Biochemist: A histidine beside an arginine near the N terminus, the signature of the SixA phosphatase family, marks the site on our target, a family member from an unclassified Streptomyces.

The target is: MSMTSRRLVLVRHAKAEQDGTVDHVRPLTGPGGTEAAAAGRWLAGSGIAIDLALVSTALRTRDTWELMARELPGLPTTVYEERLYEASLSTTLALVNEAPDDLRTLLLVGHNPSIHALADALTGEADGDARLRMNQAGFPTGAITVLTSEDAWTSLEYGTATLRSYWTPHS

The starting design, an 82-residue helical minibinder, is: SKEEIIEAFARLIKKFLEKAEKYIKQKAGDKDPKSVKRKLRILKTAFEQAVFYFPKYVEDPDDPEAAEEFIMAIKDLIKALA

This is the structural model for those sequences.
Amino acid sequence: MSMTSRRLVLVRHAKAEQDGTVDHVRPLTGPGGTEAAAAGRWLAGSGIAIDLALVSTALRTRDTWELMARELPGLPTTVYEERLYEASLSTTLALVNEAPDDLRTLLLVGHNPSIHALADALTGEADGDARLRMNQAGFPTGAITVLTSEDAWTSLEYGTATLRSYWTPHS
Amino acid sequence: SKEEIIEAFARLIKKFLEKAEKYIKQKAGDKDPKSVKRKLRILKTAFEQAVFYFPKYVEDPDDPEAAEEFIMAIKDLIKALA
């Protein structure tokens, strides 16, 4: 990655319980915990250093990040962002555009459909079979995309990023 | 059948996307090609999301997550058409 490149890591929260509780506090399932740990191990193995993690305030996103972060060599600076909860595509991009320009790698832990939509909408070019895999499987729980751009965060725009990697705990 | 409904929805959405794309291109002509590209990208993403999440909703309409994902995809589509 060049010194001016920006890296955006998009994560969908792991599998959460669906029954009977207030949506904001739905906990992860047992399998969800396994997904989150696997996502953390994959991210650690990738060698990507996270400068800032921006995480939705929902319990399922917070717990996904906590379990991922346990697998990393160091704990990244983490901000819990209410606006990522039930965010639209446009709100999610706006949050990314607000990132300080000196960050090189920004990670988001959010929700579908907006995380899936953002990954798809930002992608201009894609490495290997990453676009094909995302087209086929969508953005399942625990999945990760890595995108890069030569633009500043404030200038990041639809169709201008390169999809470098697509990973899911379910393949 | 559910499969027939899902297929019919996808076909209708594809036809509508084609017409909407043609309209956007014709209205703009050669003016502001960057703005046209942005509008087409937003529109295509919104249509593809609706097509992706509709089957999930049809297969399990009682799943609140499937319903929310489809409803939000439709809201994004409405915004993209405005």

Structural biologist: Every structure and binding effect we discuss is computed, with no measurement behind it.

Biochemist: Do Tyr53His and Glu69Val hurt the minibinder's binding?

Structural biologist: Tyr53 hydrogen-bonds to the target's Asn112 and His116 and rests on Pro113, while Glu69 forms a salt bridge with its Arg12 and touches Asn112. Yes, they hurt predicted binding. The mutant cannot be placed reliably, but valine cannot keep that bridge, and histidine may be too short to replace tyrosine.

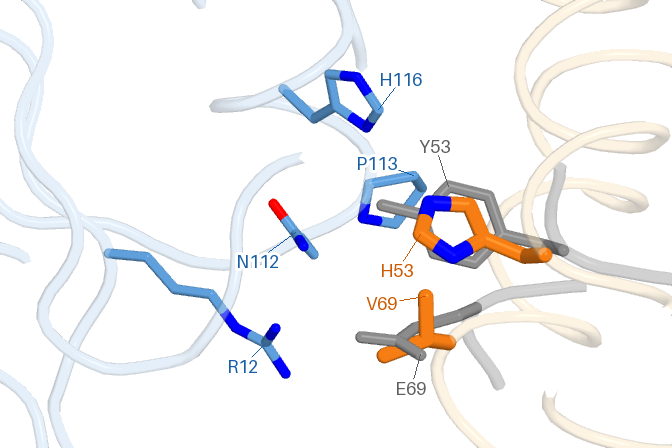
Tyr53His and Glu69Val, old side chains gray and new ones orange, with target Arg12, Asn112, Pro113 and His116 in blue. These views use one predicted model apiece and draw its polar contacts as dashes; some don't hold up in repeat predictions, and the text doesn't count them.

Biochemist: Assume Glu48Arg and Gln49His go in. Is binding predicted to drop?

Structural biologist: Glu48 sits near the target's like-charged Asp120, and Gln49 lies against its His116 and Ala117. No, it's predicted to rise, so this mutant becomes the baseline for further mutations. Arg48 forms a salt bridge with Asp120, and His49 hydrogen-bonds to it while keeping the old packing. Turning repulsion into attraction probably helps, though neither mutation is tested alone.

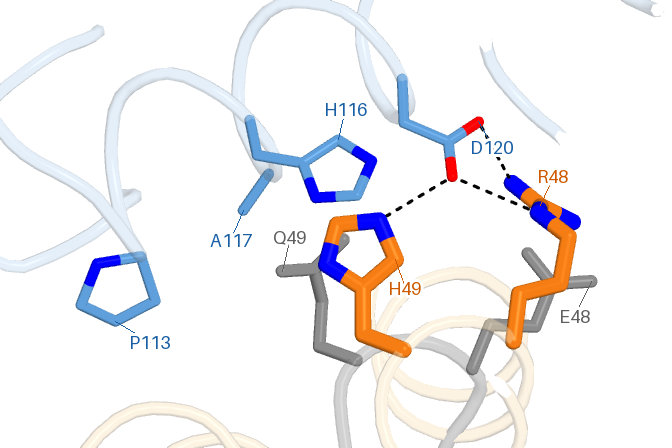
Glu48Arg and Gln49His with target His116, Ala117 and Asp120.

Biochemist: Describe the change in predicted affinity from Ile42Ala and Arg48Asn.

Structural biologist: Ile42 leans on target Tyr158, and Arg48 pairs with target Asp120. Predicted affinity falls. Ala42 only grazes the target's Leu89 and Tyr158, and Asn48 finds no lasting partner, so both lost packing and lost charge pairing may contribute.

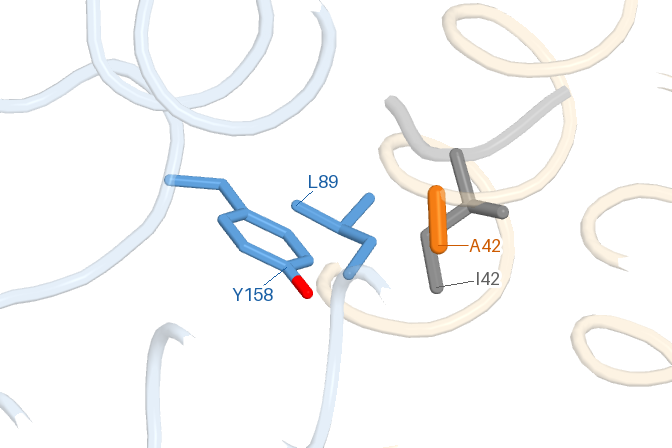
Ile42Ala with target Leu89 and Tyr158.

Biochemist: Is Arg38Trp with Phe52Tyr and Asp63Ser an upgrade over the baseline?

Structural biologist: Arg38 bridges to target Glu157 and touches Tyr158, Phe52 covers target His116, Ala137 and Gly138, and Asp63, in a loop, brushes target Gln18. No, it's a large predicted downgrade. With no dependable model of the complex, the cause stays open.

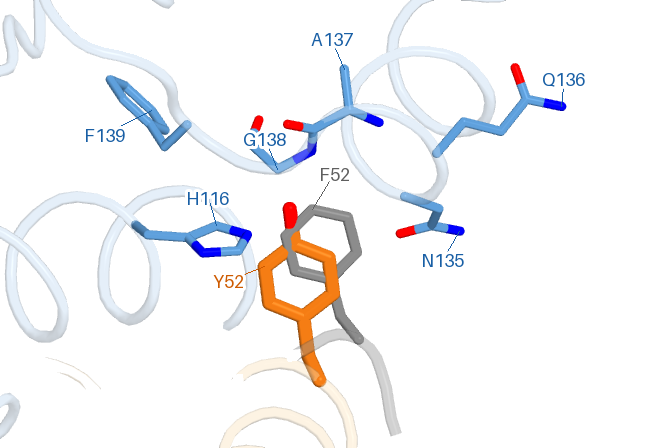
Phe52Tyr with target His116, Ala137 and Gly138.

Biochemist: Explain briefly how Ile5Val, Ser35Lys and Ala66Lys change binding.

Structural biologist: These positions, one on each helix, have no stable target contact. The mutations boost predicted binding and join the baseline. The new side chains don't engage the target either, and although binder Ile42 now meets target Leu89, the contacts don't really explain the gain.

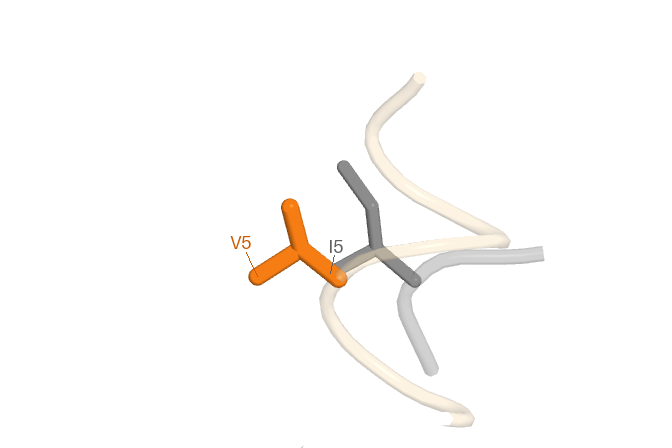
Ile5Val, with no target residue near enough to draw.

Biochemist: Which direction does binding move with Arg38Tyr and Arg41Gln?

Structural biologist: On the binder's second helix, Arg38 pairs with target Glu157, and Arg41 lies along target Ala121 and Tyr158. Predicted binding moves sharply downward. Tyr38 touches Glu157 without a salt bridge, and Gln41 hydrogen-bonds to the target backbone at Ala121 and Thr123. Those bonds may not make up for arginine's reach and charge.

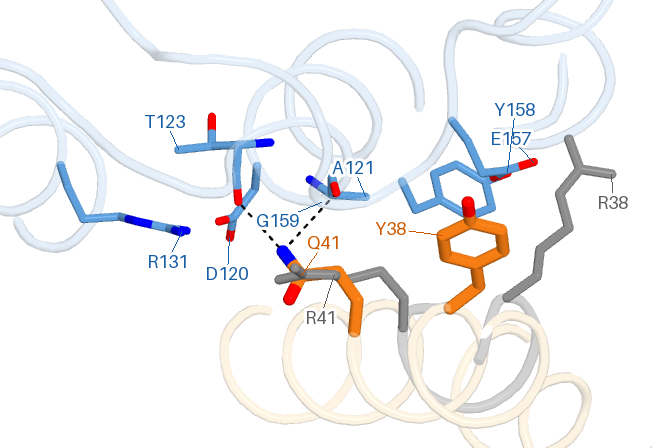
Arg38Tyr and Arg41Gln with target Ala121, Thr123, Glu157 and Tyr158.

Biochemist: Do Arg41Tyr and Thr45Ser hurt binding?

Structural biologist: Arg41 contacts the target's Ala121 and Tyr158, and Thr45 nestles against its Ala117, Asp120 and Ala121. Yes, predicted binding suffers badly. No trustworthy arrangement emerges, but a rigid ring may fit poorly there, and serine lacks threonine's methyl for packing.

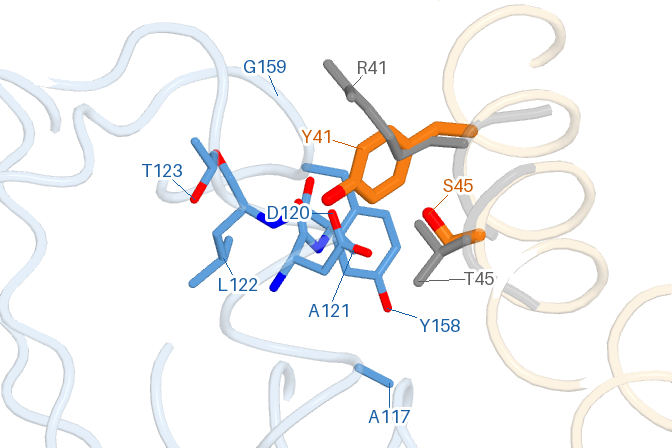
Arg41Tyr and Thr45Ser laid onto the baseline's pose, with target Ala117, Asp120, Ala121 and Tyr158.

Biochemist: Suppose we have Arg48Asn and Glu65Gln. Is binding predicted to drop?

Structural biologist: Arg48 bridges to target Asp120, and Glu65, on the third helix, to target Arg12 and Arg26. Yes, it's predicted to drop steeply. Asn48 loses contact, and Gln65 only skims target Arg12 and Gln18. Neutral amides apparently cannot replace the charges at both patches.

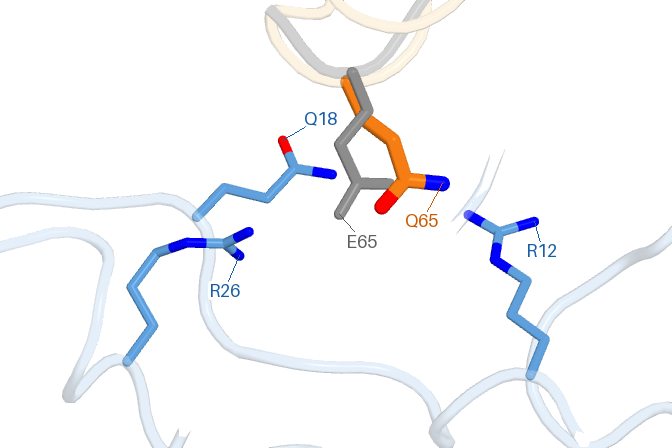
Glu65Gln with target Arg12, Gln18 and Arg26.

Biochemist: What happens to predicted affinity with Arg38Met and Arg41Asn?

Structural biologist: Both arginines touch the target's Tyr158, with Arg38 also bridging to its Glu157 and Arg41 meeting its Ala121. Predicted affinity falls a long way. Met38 still touches Glu157, and Asn41 bonds to Ala121's backbone, but neither holds Tyr158. Removing both arginines again looks costly, though their shares are unclear.

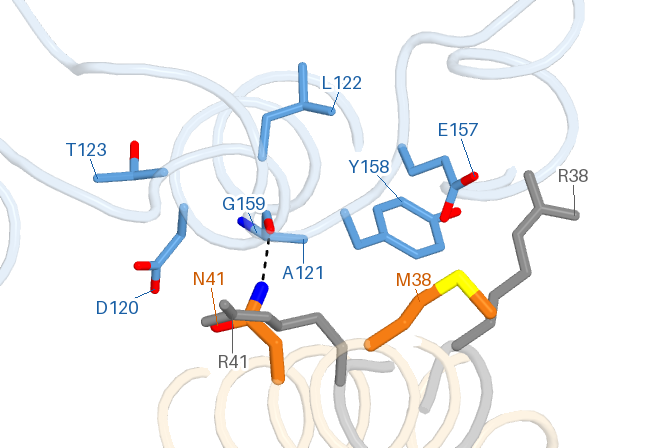
Arg38Met and Arg41Asn with target Ala121, Glu157 and Tyr158.

Biochemist: Is Glu65Asn with Glu69Asp an upgrade?

Structural biologist: Both glutamates pair with the target's Arg12; Glu65 also pairs with its Arg26, and Glu69 hydrogen-bonds to its Asn112. No, it's a major predicted downgrade. Asn65 merely rests on target Gln18, while Asp69 keeps Arg12 but loses Asn112. This basic patch seems to reward negative charge on long side chains.

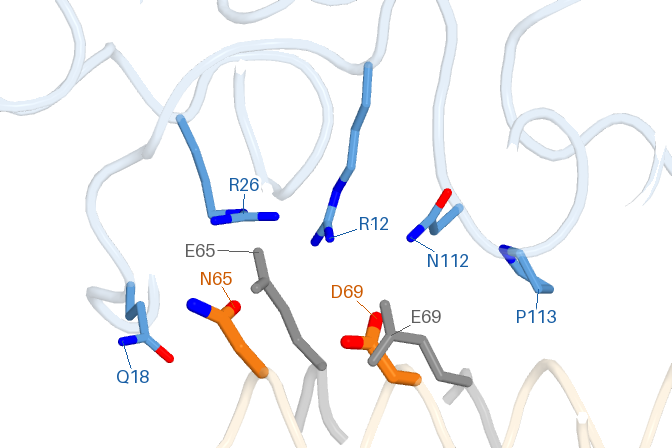
Glu65Asn and Glu69Asp with target Arg12, Gln18, Arg26 and Asn112.

Biochemist: How do Arg38Tyr and His49Tyr change binding?

Structural biologist: Arg38 pairs with target Glu157, and His49 sits on target His116 and Ala117 while bonding to Asp120. The mutations severely erode predicted binding. The mutant's placement is uncertain, but tyrosine may be too large for the histidine's niche.

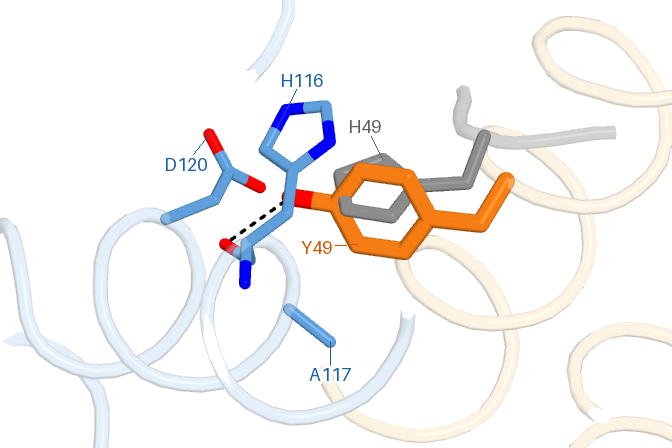
His49Tyr with target His116, Ala117 and Asp120.

Biochemist: Which way does binding move with Arg48Lys and Pro64Tyr?

Structural biologist: Arg48 bridges to target Asp120, and Pro64 hardly reaches target Gln18. Predicted binding stays about flat, so the baseline stands. Lys48 keeps the bridge and adds a hydrogen bond to target Asn135, while Tyr64 remains peripheral. Either positive side chain seems to serve at 48.

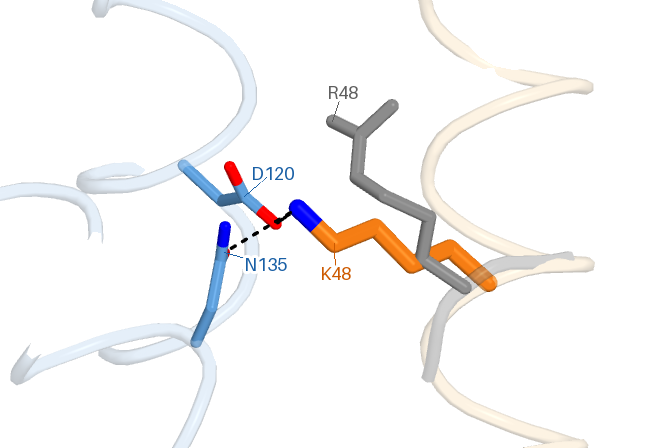
Arg48Lys with target Asp120 and Asn135.

Biochemist: Do Arg48Ala and Phe52Leu hurt binding?

Structural biologist: Arg48 holds the target's Asp120, and Phe52 spans its His116, Ala137 and Gly138. Yes, the predicted loss is large. Ala48 makes no lasting contact and Leu52 only glancing ones. Besides the missing bridge, leucine probably covers this surface less well than a flat ring.

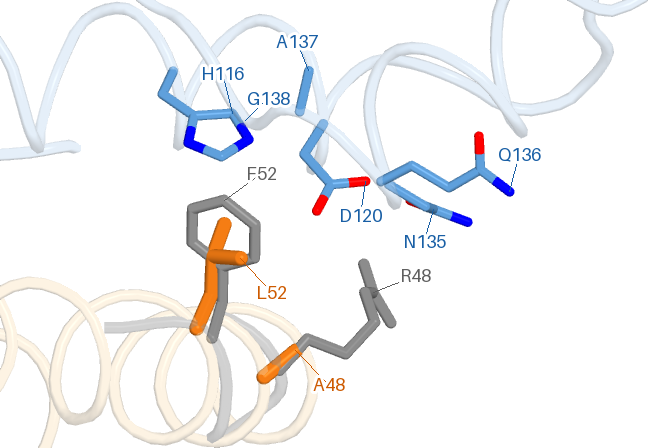
Arg48Ala and Phe52Leu with target His116, Asp120, Ala137 and Gly138.

Biochemist: Assume Ile42Leu and Ala46Leu are introduced. Is binding predicted to drop?

Structural biologist: Ile42 touches target Leu89 and Tyr158, while Ala46, one turn along, has no regular partner. No, it's predicted to rise greatly, and both mutations enter the baseline. Leu42 keeps both contacts, Leu46 reaches Leu89, and the binder's Tyr53 and Ala73 settle against target Pro113. Fuller burial of hydrophobic surface plausibly explains the pair's gain.

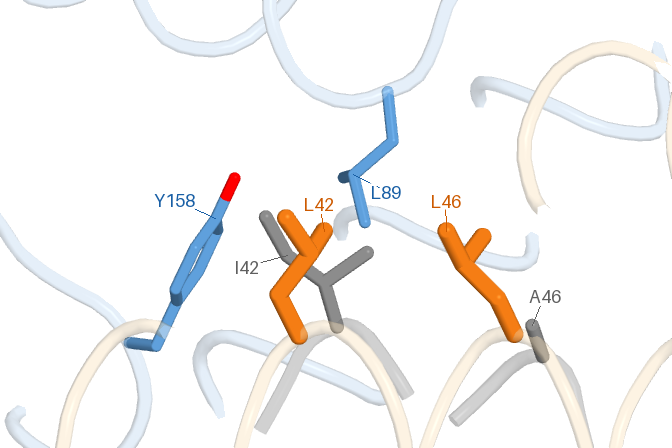
Ile42Leu and Ala46Leu with target Leu89 and Tyr158.

Biochemist: Describe the change in predicted affinity from Glu68Asn and Lys79Glu.

Structural biologist: Glu68 lies near the target's similarly negative Glu86, and Lys79 grazes its Ser88 and Ser90. Predicted affinity rises, making this the baseline. Asn68 only brushes Glu86, and Glu79 hydrogen-bonds to Ser90. Relieved repulsion and the new bond may both help, though contacts also shift elsewhere: binder Arg41 gains backbone bonds to target Thr123 and Gly124, and binder Glu65 loses its bridge to target Arg12.

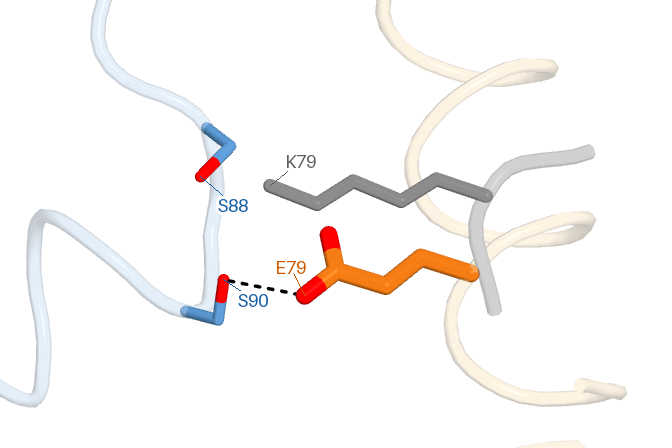
Lys79Glu with target Ser88 and Ser90.

Biochemist: Are Phe9Gln, Phe70Ser and Asp76Asn an upgrade over that baseline?

Structural biologist: Neither phenylalanine engages the target, while Asp76 lies against target Leu89 and bonds to its backbone. No, they're a severe predicted downgrade. Asn76 keeps those contacts and adds a bond to target Ser114, so its contacts don't explain the loss. Replacing two aromatics with polar residues may weaken the binder's own core.

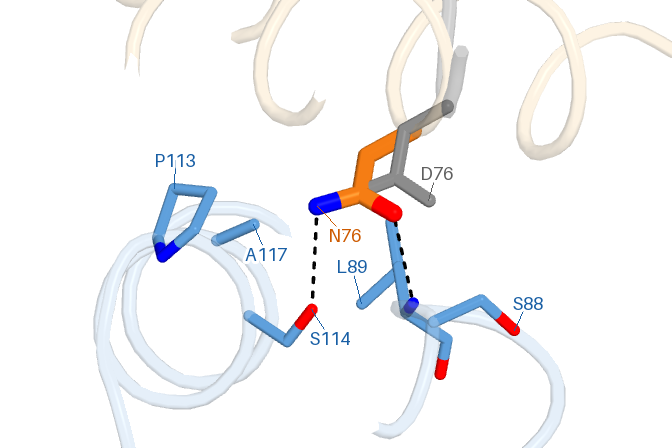
Asp76Asn with target Ser88, Leu89 and Ser114.

Biochemist: Explain briefly how Arg38Tyr and Phe52Tyr change binding.

Structural biologist: Arg38 bridges to target Glu157, and Phe52 covers target His116, Ala137 and Gly138. They leave predicted binding about as is, and neither is kept. Tyr38 rests on target Glu157 and Thr160, and Tyr52 still covers His116 and Gly138. The bridge at 38 thus looks dispensable here, suggesting that earlier losses involving Arg38Tyr owe more to the mutations at 41 or 49, although the baseline differs.

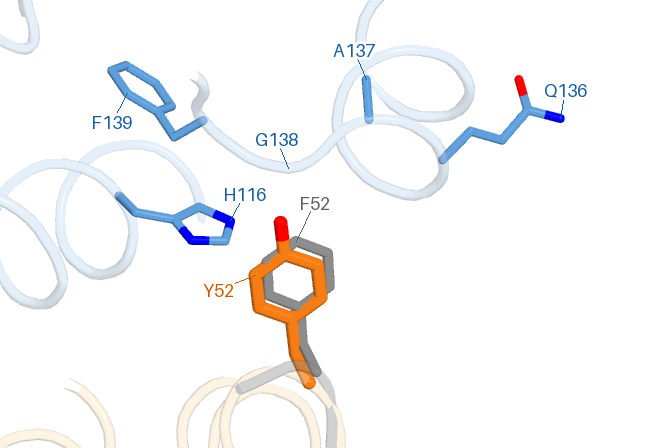
Phe52Tyr with target His116, Ala137 and Gly138.

Biochemist: Which design comes out best overall?

Structural biologist: The one carrying Ile5Val, Ser35Lys, Ile42Leu, Ala46Leu, Glu48Arg, Gln49His, Ala66Lys, Glu68Asn and Lys79Glu. It is predicted to bind far better than the start, with a confidently modelled interface.

Its sequence is: SKEEVIEAFARLIKKFLEKAEKYIKQKAGDKDPKKVKRKLRLLKTLFRHAVFYFPKYVEDPDDPEKANEFIMAIKDLIEALA

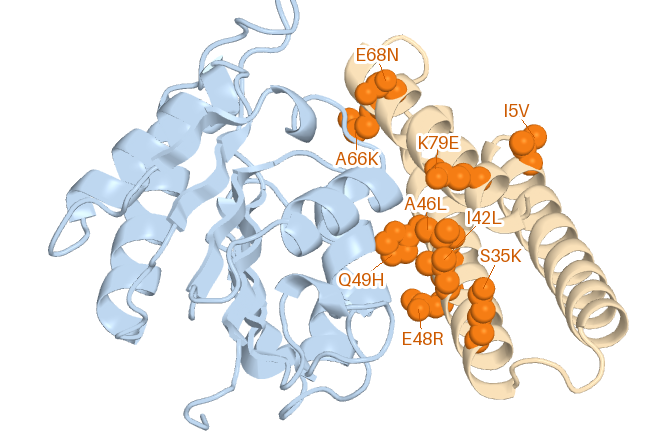
The whole final complex, target pale blue and binder pale orange, with side chains that differ from the start as orange spheres.

Biochemist: So what does this target want from a binder?

Structural biologist: On the binder's second helix, the predictions favor arginine or lysine at 48 and histidine at 49, both facing target Asp120. They favor leucines at 42 and 46 against target Tyr158 and Leu89, and an aromatic ring at 52 over target His116 and Gly138. Binder Arg41, Thr45 and Tyr53 look worth keeping, while 38 can tolerate tyrosine.

On the third helix, they favor glutamates at 65 and 69 for target Arg26 and Arg12, a neutral residue at 68 beside target Glu86, and a hydrogen-bond acceptor at 79 for target Ser90.

They disfavor acids facing the target's acids, short neutral residues at 48, tyrosine at 49, trimmed hydrophobic contacts and polar replacements in the binder's likely core. Since every mutant combines mutations, each single-position preference remains an inference.